# Shaping a minibinder for the ribonuclease P protein

The binder covers a surface of the bacterial ribonuclease P protein component where helices, strands and loops meet. Hydrophobic side chains lie there among positively charged arginines and lysines.

Target sequence: MPSQCFSKVRRLRRRGEFKRVFDLALRTHGRFLSVLMAPNEMGASRLGIVASRKLGDAVRRNRAKRLIREVFRKSSPLLFKSAVDLVVIPRRELFDATYPSLENDFLSAVKRCVARLPADGTR

Starting binder, a helical minibinder of 68 residues: MDELEELAEDIENDMYQDVFDDHEAALKIVSEEEADRMYKRLQKIKSSIMDRIYEIVEEEEEEEEEEQ

Predicted structure:
């Protein structure tokens, strides 16, 4: 049962990629993080993180990024029927969250975005 | 001048955060439709400002190369 594939989280890296998401995305506000979601044509879901200086110093911002990458990595293969670009904006309250509560907040925010996507042939 | 590029990135991340926080605050005051319109207009303004900021960074890098 050993895995021969060590997948890395695919990342949004370029300014234009973030701009596209911020321009087009469905937006939700959670307890510990906020989520923007836009469909993509890349064949795989990608993650961007906007950790502003309001969140704290570099150590705190990097910690938030690591937590968000972990939650995304564990959750993303199970959540998306189609590939999406996801941008996550951590809130200061994130540092007070237990991991299960952060994971639940992320899943809830993502589900709210997915629920607002156009459904194929519904009505 | 990598420091200027890093500052521009920090400014942009701060502005993304601010626009998003303003949208959340607006939802408490106006309808979702009005808050979304405000978000789109603010995001457009923010993008224009950041385009100009990155142009300024590029101009400063070019001026330094010419002076050297």
């Amino acid at each position: 049962m050993p895995s021969q594939c060590f997948s890395k989280v695919r990342r949004l890296r370029r300014r234009g990629e973030f701009k596209r998401v911020f321009d087009l995305a469905l937006r939700t506000h959670g307890r510990f993080l906020s989520v923007l979601m836009a469909p993509n044509e890349m064949g795989a879901s990608r993650l961007g993180i906007v950790a502003s200086r309001k969140l704290g110093d570099a150590v705190r911002r990097n910690r938030a990024k690591r937590l968000i990458r972990e939650v995304f990595r564990k959750s993303s293969p199970l959540l998306f029927k189609s590939a999406v670009d996801l941008v996550v904006i951590p809130r200061r309250e994130l540092f007070d969250a237990t991991y299960p509560s952060l994971e639940n907040d992320f899943l809830s925010a993502v589900k709210r975005c997915v629920a607002r996507l156009p459904a194929d042939g519904t009505r | 001048m990598d420091e200027l590029e890093e500052l521009a990135e920090d400014i942009e991340n701060d502005m993304y955060q601010d626009v998003f926080d303003d949208h959340e605050a607006a939802l408490k005051i106006v309808s979702e439709e009005e808050a979304d319109r405000m978000y789109k207009r603010l995001q457009k303004i923010k993008s224009s400002i950041m385009d100009r900021i990155y142009e300024i960074v590029e101009e400063e890098e070019e001026e330094e190369e010419e002076e050297q």

All structures and binding outcomes here are computed predictions, not experimental observations. Each design alters the parent sequence, meaning the best binder so far, and is compared with it. Residues belong to the binder unless marked as the target's.

## The face opposite target F22

Does a design with D10->N, D21->Y and Y39->W at least match the parent sequence? No, it is predicted to fall far short. N10 still touches target R53, and Y21 reaches target I89 and R91. W39 keeps the hydrogen bond to the backbone of target F22 while touching more surface. These contacts do not explain the loss.

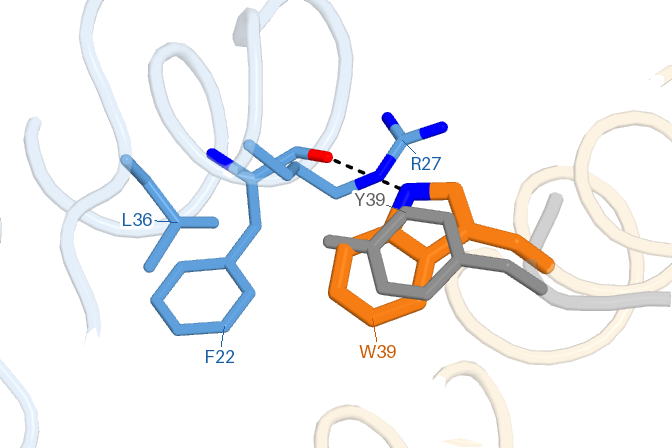
Y39->W beside target F22, R27 and L36, with the old side chain gray, the new one orange and target residues blue. Here and below, any dashes link polar atoms that lie close in one sampled model; the text counts only contacts that most of the models share.

Say we put S47->N into helix 2: gain, loss or neither? Neither, by prediction. Serine only grazes target R15 and K19, whereas asparagine rests against that lysine and hydrogen-bonds to target D23. The new bond may merely replace bonds to water, and S47 stays.

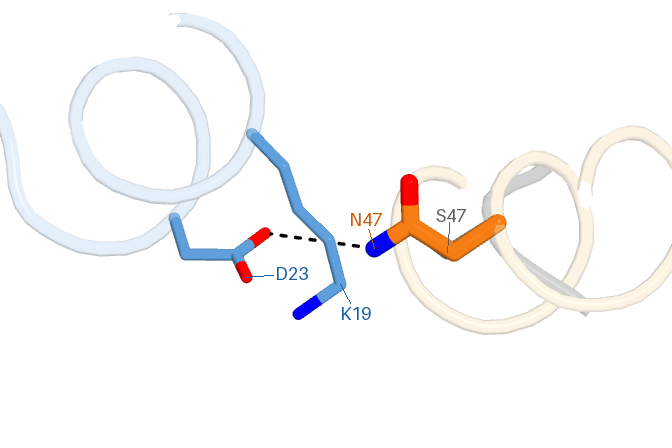
S47->N beside target K19 and D23.

Would I11->L, Q43->I and Y54->F together hold the target more firmly? Yes, the modelled hold is firmer, and all three are carried forward. Position 43 trades a hydrogen bond with target D23 for hydrophobic contact with target F22. L11 remains peripheral, and F54 still lies against target R15. Elsewhere, F20 reaches target F22 and D51 gains a salt bridge to target K19. No single change can be credited.

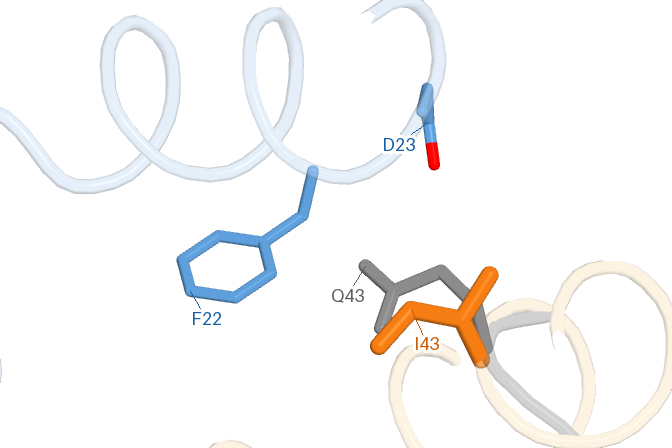
Q43->I beside target F22 and D23.

Where does a design with D10->N, Y16->F and D18->A land? Below the parent sequence, in the prediction. N10 still meets target R53, and F16 adds contact with target L36 and I89. However, alanine cannot keep the salt bridge from D18 to target K54, and F20 leaves target F22. These losses may outweigh the added packing.

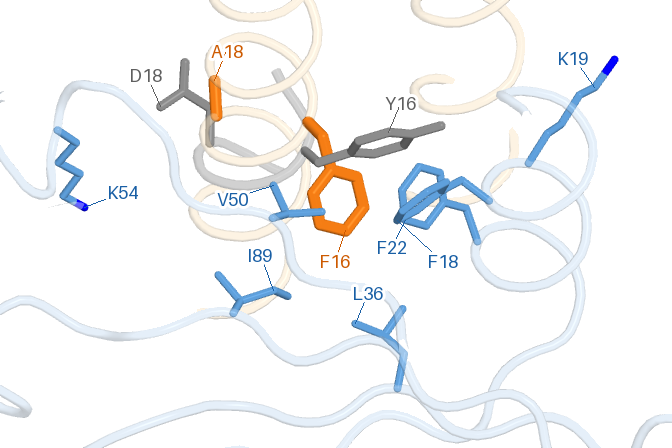
Y16->F and D18->A with target F22, L36, V50, K54 and I89.

What does Y39->L do to binding strength? Predicted strength decreases. Leucine still touches target R27 but lacks tyrosine's hydroxyl, so the hydrogen bond to the backbone of target F22 disappears. Because this change comes alone, it suggests that the bond, the aromatic ring or both are useful.

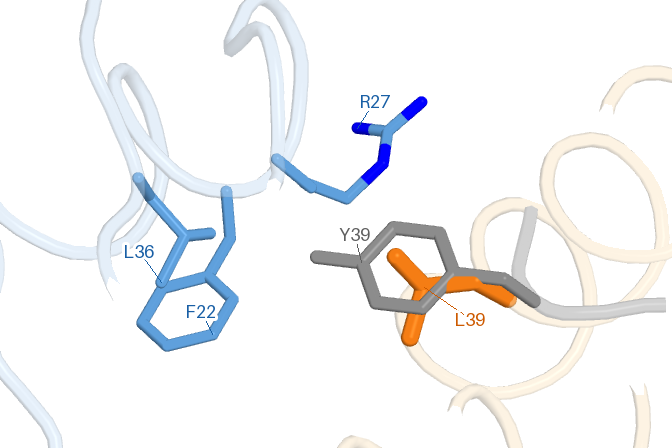
Y39->L beside target F22, R27 and L36.

Do D18->N, E32->D and I43->F strengthen binding? No, computed binding weakens. Neutral N18 loses the salt bridge to target K54, and the shorter D32 loses the one to target R116. F43 spreads across target K19, F22 and D23, but this wider contact apparently cannot compensate.

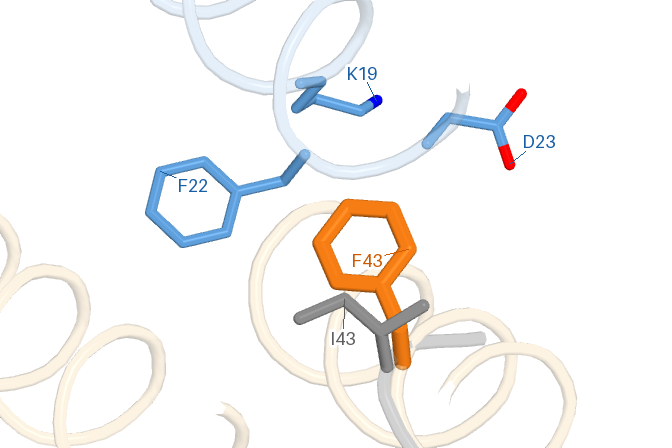
I43->F beside target K19, F22 and D23.

## The target's strands and adjoining loop

Is a design with Q17->H, L27->H and Y39->E as good as the parent sequence? No, it is predicted to be far worse, and no reliable bound arrangement emerges. In the parent sequence, Q17 touches target S52 and L27 only brushes target H29. Replacing the Y39 ring with a charge beside target F22 is one plausible cause.

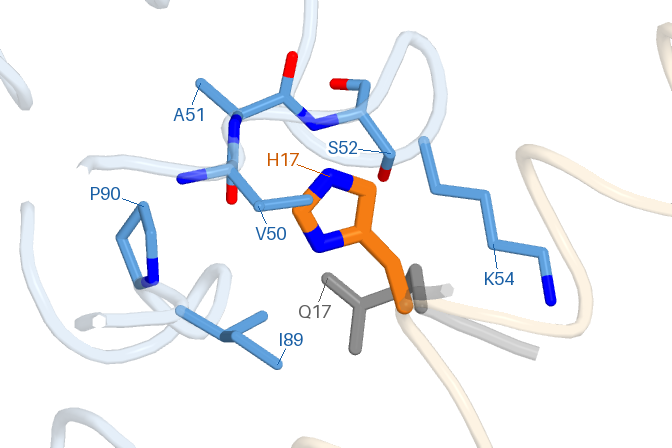
Q17->H laid onto the parent sequence's pose, near target V50, S52, K54 and I89.

Suppose we introduce N13->Y, D14->T and D36->Q: gain, loss or neither? A large predicted loss, with the binder's placement left uncertain. N13 normally touches target V50, while D14 and D36 form salt bridges with target R53 and R27. Removing both acids may be costly on this positive surface, though the changes cannot be separated.

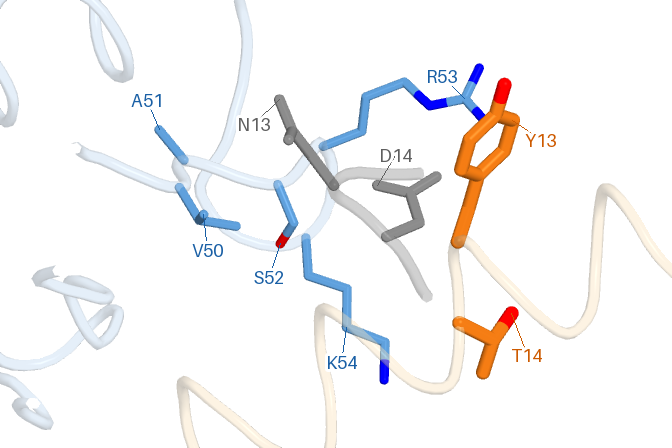
N13->Y and D14->T laid onto the parent sequence's pose, near target V50, S52 and R53.

Would F20->A, I43->Q and F54->Y give a firmer hold? No, the expected hold is about the same, and the parent sequence stays. Alanine gives up most of F20's broad contact with the target's strands. Q43 regains its hydrogen bond to target D23, Y54 still meets target R15, and Q17 reaches target I89. Either these contacts compensate, or the F20 ring contributes less than its footprint suggests.

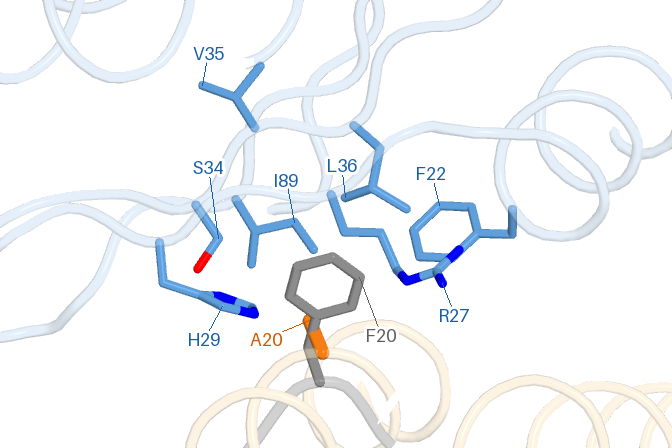
F20->A among target F22, R27, H29, S34, L36 and I89.

Where do D14->E, D51->N and F54->M place the binder? Far below the parent sequence, as modelled. E14 keeps its charge but moves to target K54, losing the salt bridge and backbone hydrogen bond with target R53, so length may matter here. At target R15, N51 offers a hydrogen bond in place of a salt bridge, and M54 makes little contact. The bridge to target K19 also goes.

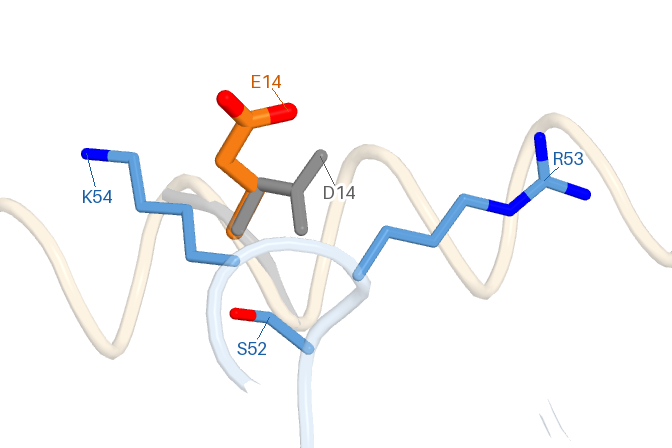
D14->E beside target S52, R53 and K54.

## The polar rim

Does S47->N, made in the current parent sequence, keep up with it? Yes, it is a predicted match, though it is not kept. Asparagine exchanges a faint contact with target K19 for a hydrogen bond to target D23, again without clear benefit.

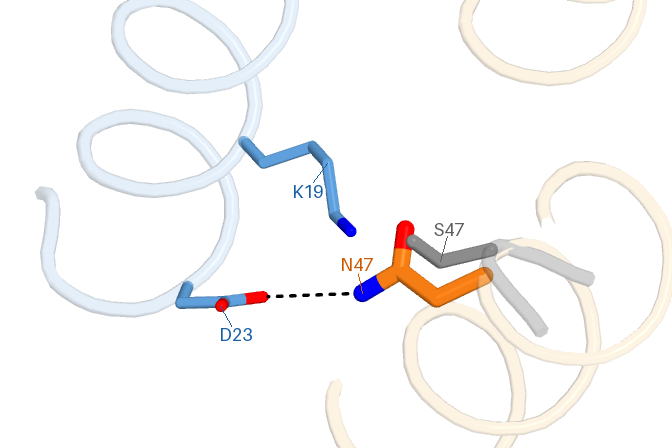
S47->N with target K19 and D23.

Say we make E24->V in helix 1: does binding gain, lose or hold steady? The computed loss is large. Glutamate lies against target H29 and forms a salt bridge with target R91. Short, uncharged valine keeps no lasting contact and the binder shifts, suggesting that E24 helps fix its position.

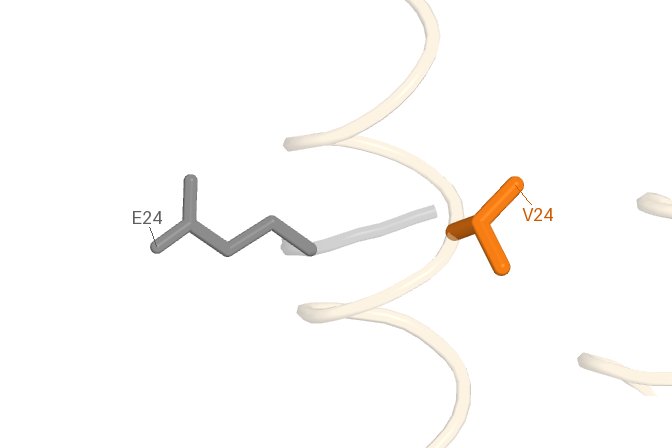
E24->V with the old binder laid onto the new pose and no target residue close enough to draw.

Would H23->L, Y39->E and F54->E tighten the hold? No, the predicted hold is much weaker, with no dependable model of the complex. The changes remove the side chains that hydrogen-bond to target H29 and the backbone of target F22, plus the ring against target R15. Y39->E is again a suspect, but is not isolated.

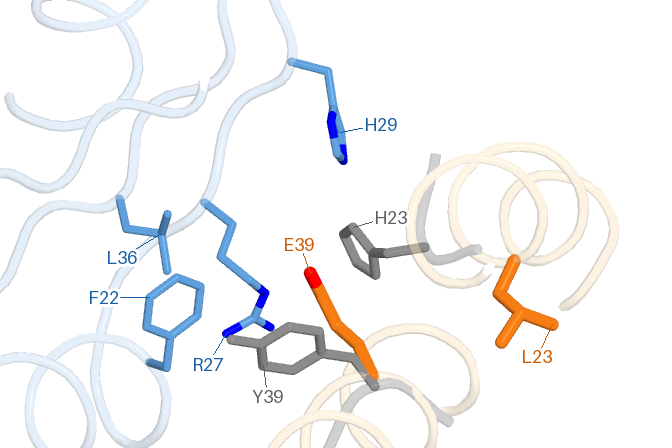
Y39->E and H23->L laid onto the parent sequence's pose, near target F22, R27, H29 and L36.

## Around target V50

Where does a design with N13->M, E32->Y and S47->D stand? Far below the parent sequence by prediction, and its placement is unresolved. M13 alters the contact with target V50, Y32 removes the acid paired with target R116, and D47 may repel target D23. Without a trustworthy structure, the cause stays open.

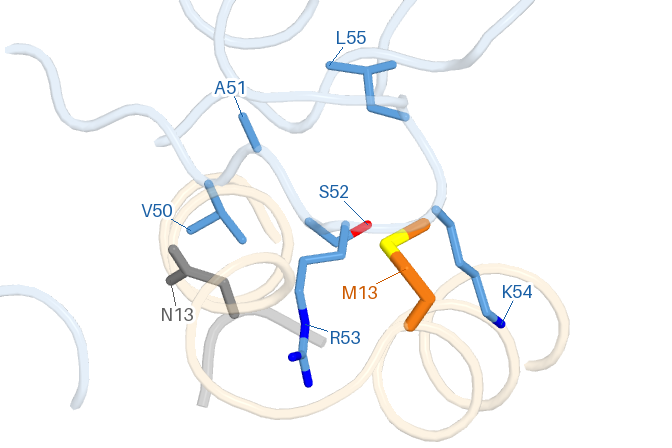
N13->M laid onto the parent sequence's pose, near target V50, A51, S52 and R53.

How does N13->W affect binding strength? Predicted strength is essentially unaffected, so N13 stays. Tryptophan retains contact with target V50 and extends to target F18 and S52. The position seems to accept bulk without rewarding it, so size here is a poor explanation for the losses involving Y13 and M13.

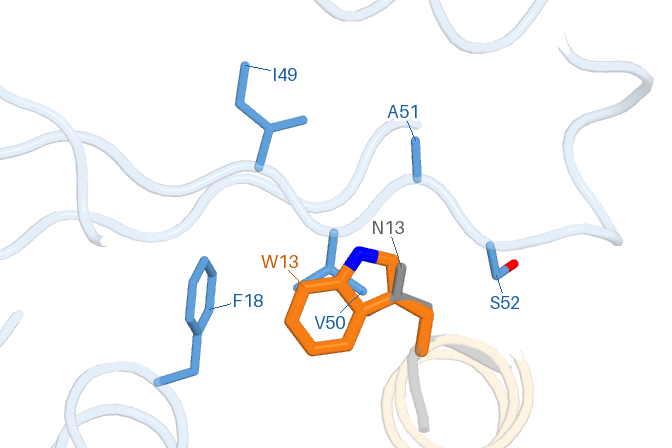
N13->W beside target F18, V50 and S52.

## Around target R27

Does F20->I strengthen binding? Yes, modelled binding strengthens, and I20 joins the parent sequence. Isoleucine keeps contact with target F22, R27, L36 and I89 while leaving the polar target residues H29 and S34. H23 also settles against target R27. A compact, branched hydrophobic side chain may fit this patch better than a ring.

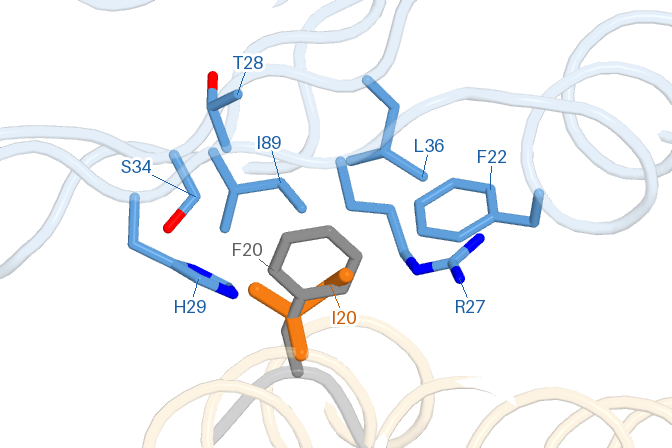
F20->I among target F22, R27, H29, S34, L36 and I89.

Does a design with I20->Q, Y39->L and F54->Y measure up to this parent sequence? No, the prediction puts it far behind. Q20 hydrogen-bonds to target R27 but brings a polar amide beside target L36 and I89. L39 loses steady contact, D36 loses its bridge to target R27, and Y54 still touches target R15. Y39->L is unfavorable alone and probably contributes.

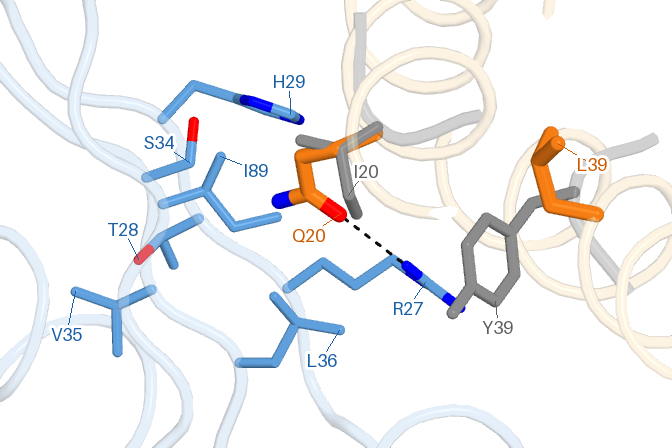
I20->Q and Y39->L with target R27, H29, S34, L36 and I89.

Suppose we make D36->N: gain, loss or neither? No real difference is predicted, and D36 stays. A hydrogen bond replaces the salt bridge to target R27, suggesting that a neutral polar partner suffices here.

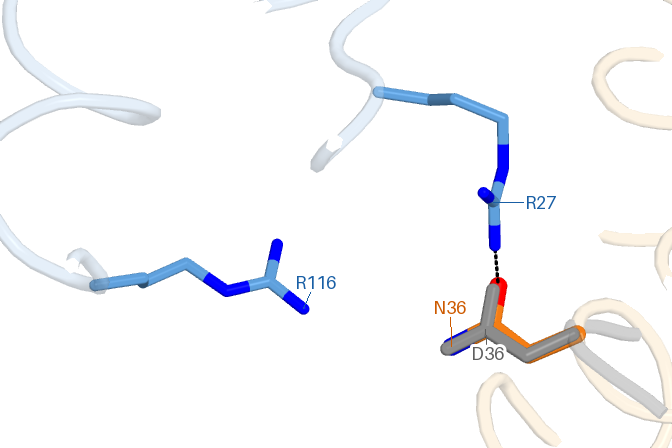
D36->N beside target R27 and R116.

## The whole interface

The best design carries I11->L, F20->I, Q43->I and Y54->F. It is predicted to be far better than the starting binder, with a confidently modelled interface.

Final sequence: MDELEELAEDLENDMYQDVIDDHEAALKIVSEEEADRMYKRLIKIKSSIMDRIFEIVEEEEEEEEEEQ

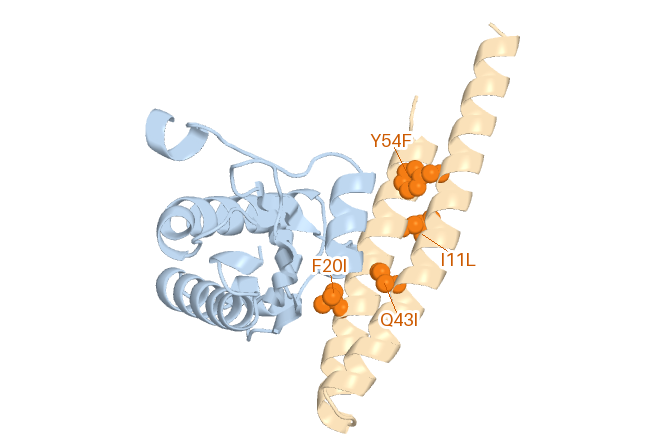
The final complex, with the target pale blue, the binder pale orange and side chains that differ from the start as orange spheres.

The predictions favor a hydrophobic center bordered by acids. In the center, isoleucine suits position 20, and tyrosine suits position 39, where it bonds to the backbone of target F22. Y16 and I43 also cover that target residue and F54 meets target R15, though their separate contributions are untested.

At the border, the clearest case is E24 facing target R91. Combined changes suggest also keeping D14, D18, E32 and D51, opposite target R53, K54, R116 and R15 respectively. Position 13 tolerates tryptophan, and positions 36 and 47 tolerate asparagine.

The predictions argue against valine at 24, leucine at 39 and, less certainly, glutamate at 39 or removing several acids together. They also caution against adding bulk just to gain contacts, since a larger footprint does not reliably improve computed binding.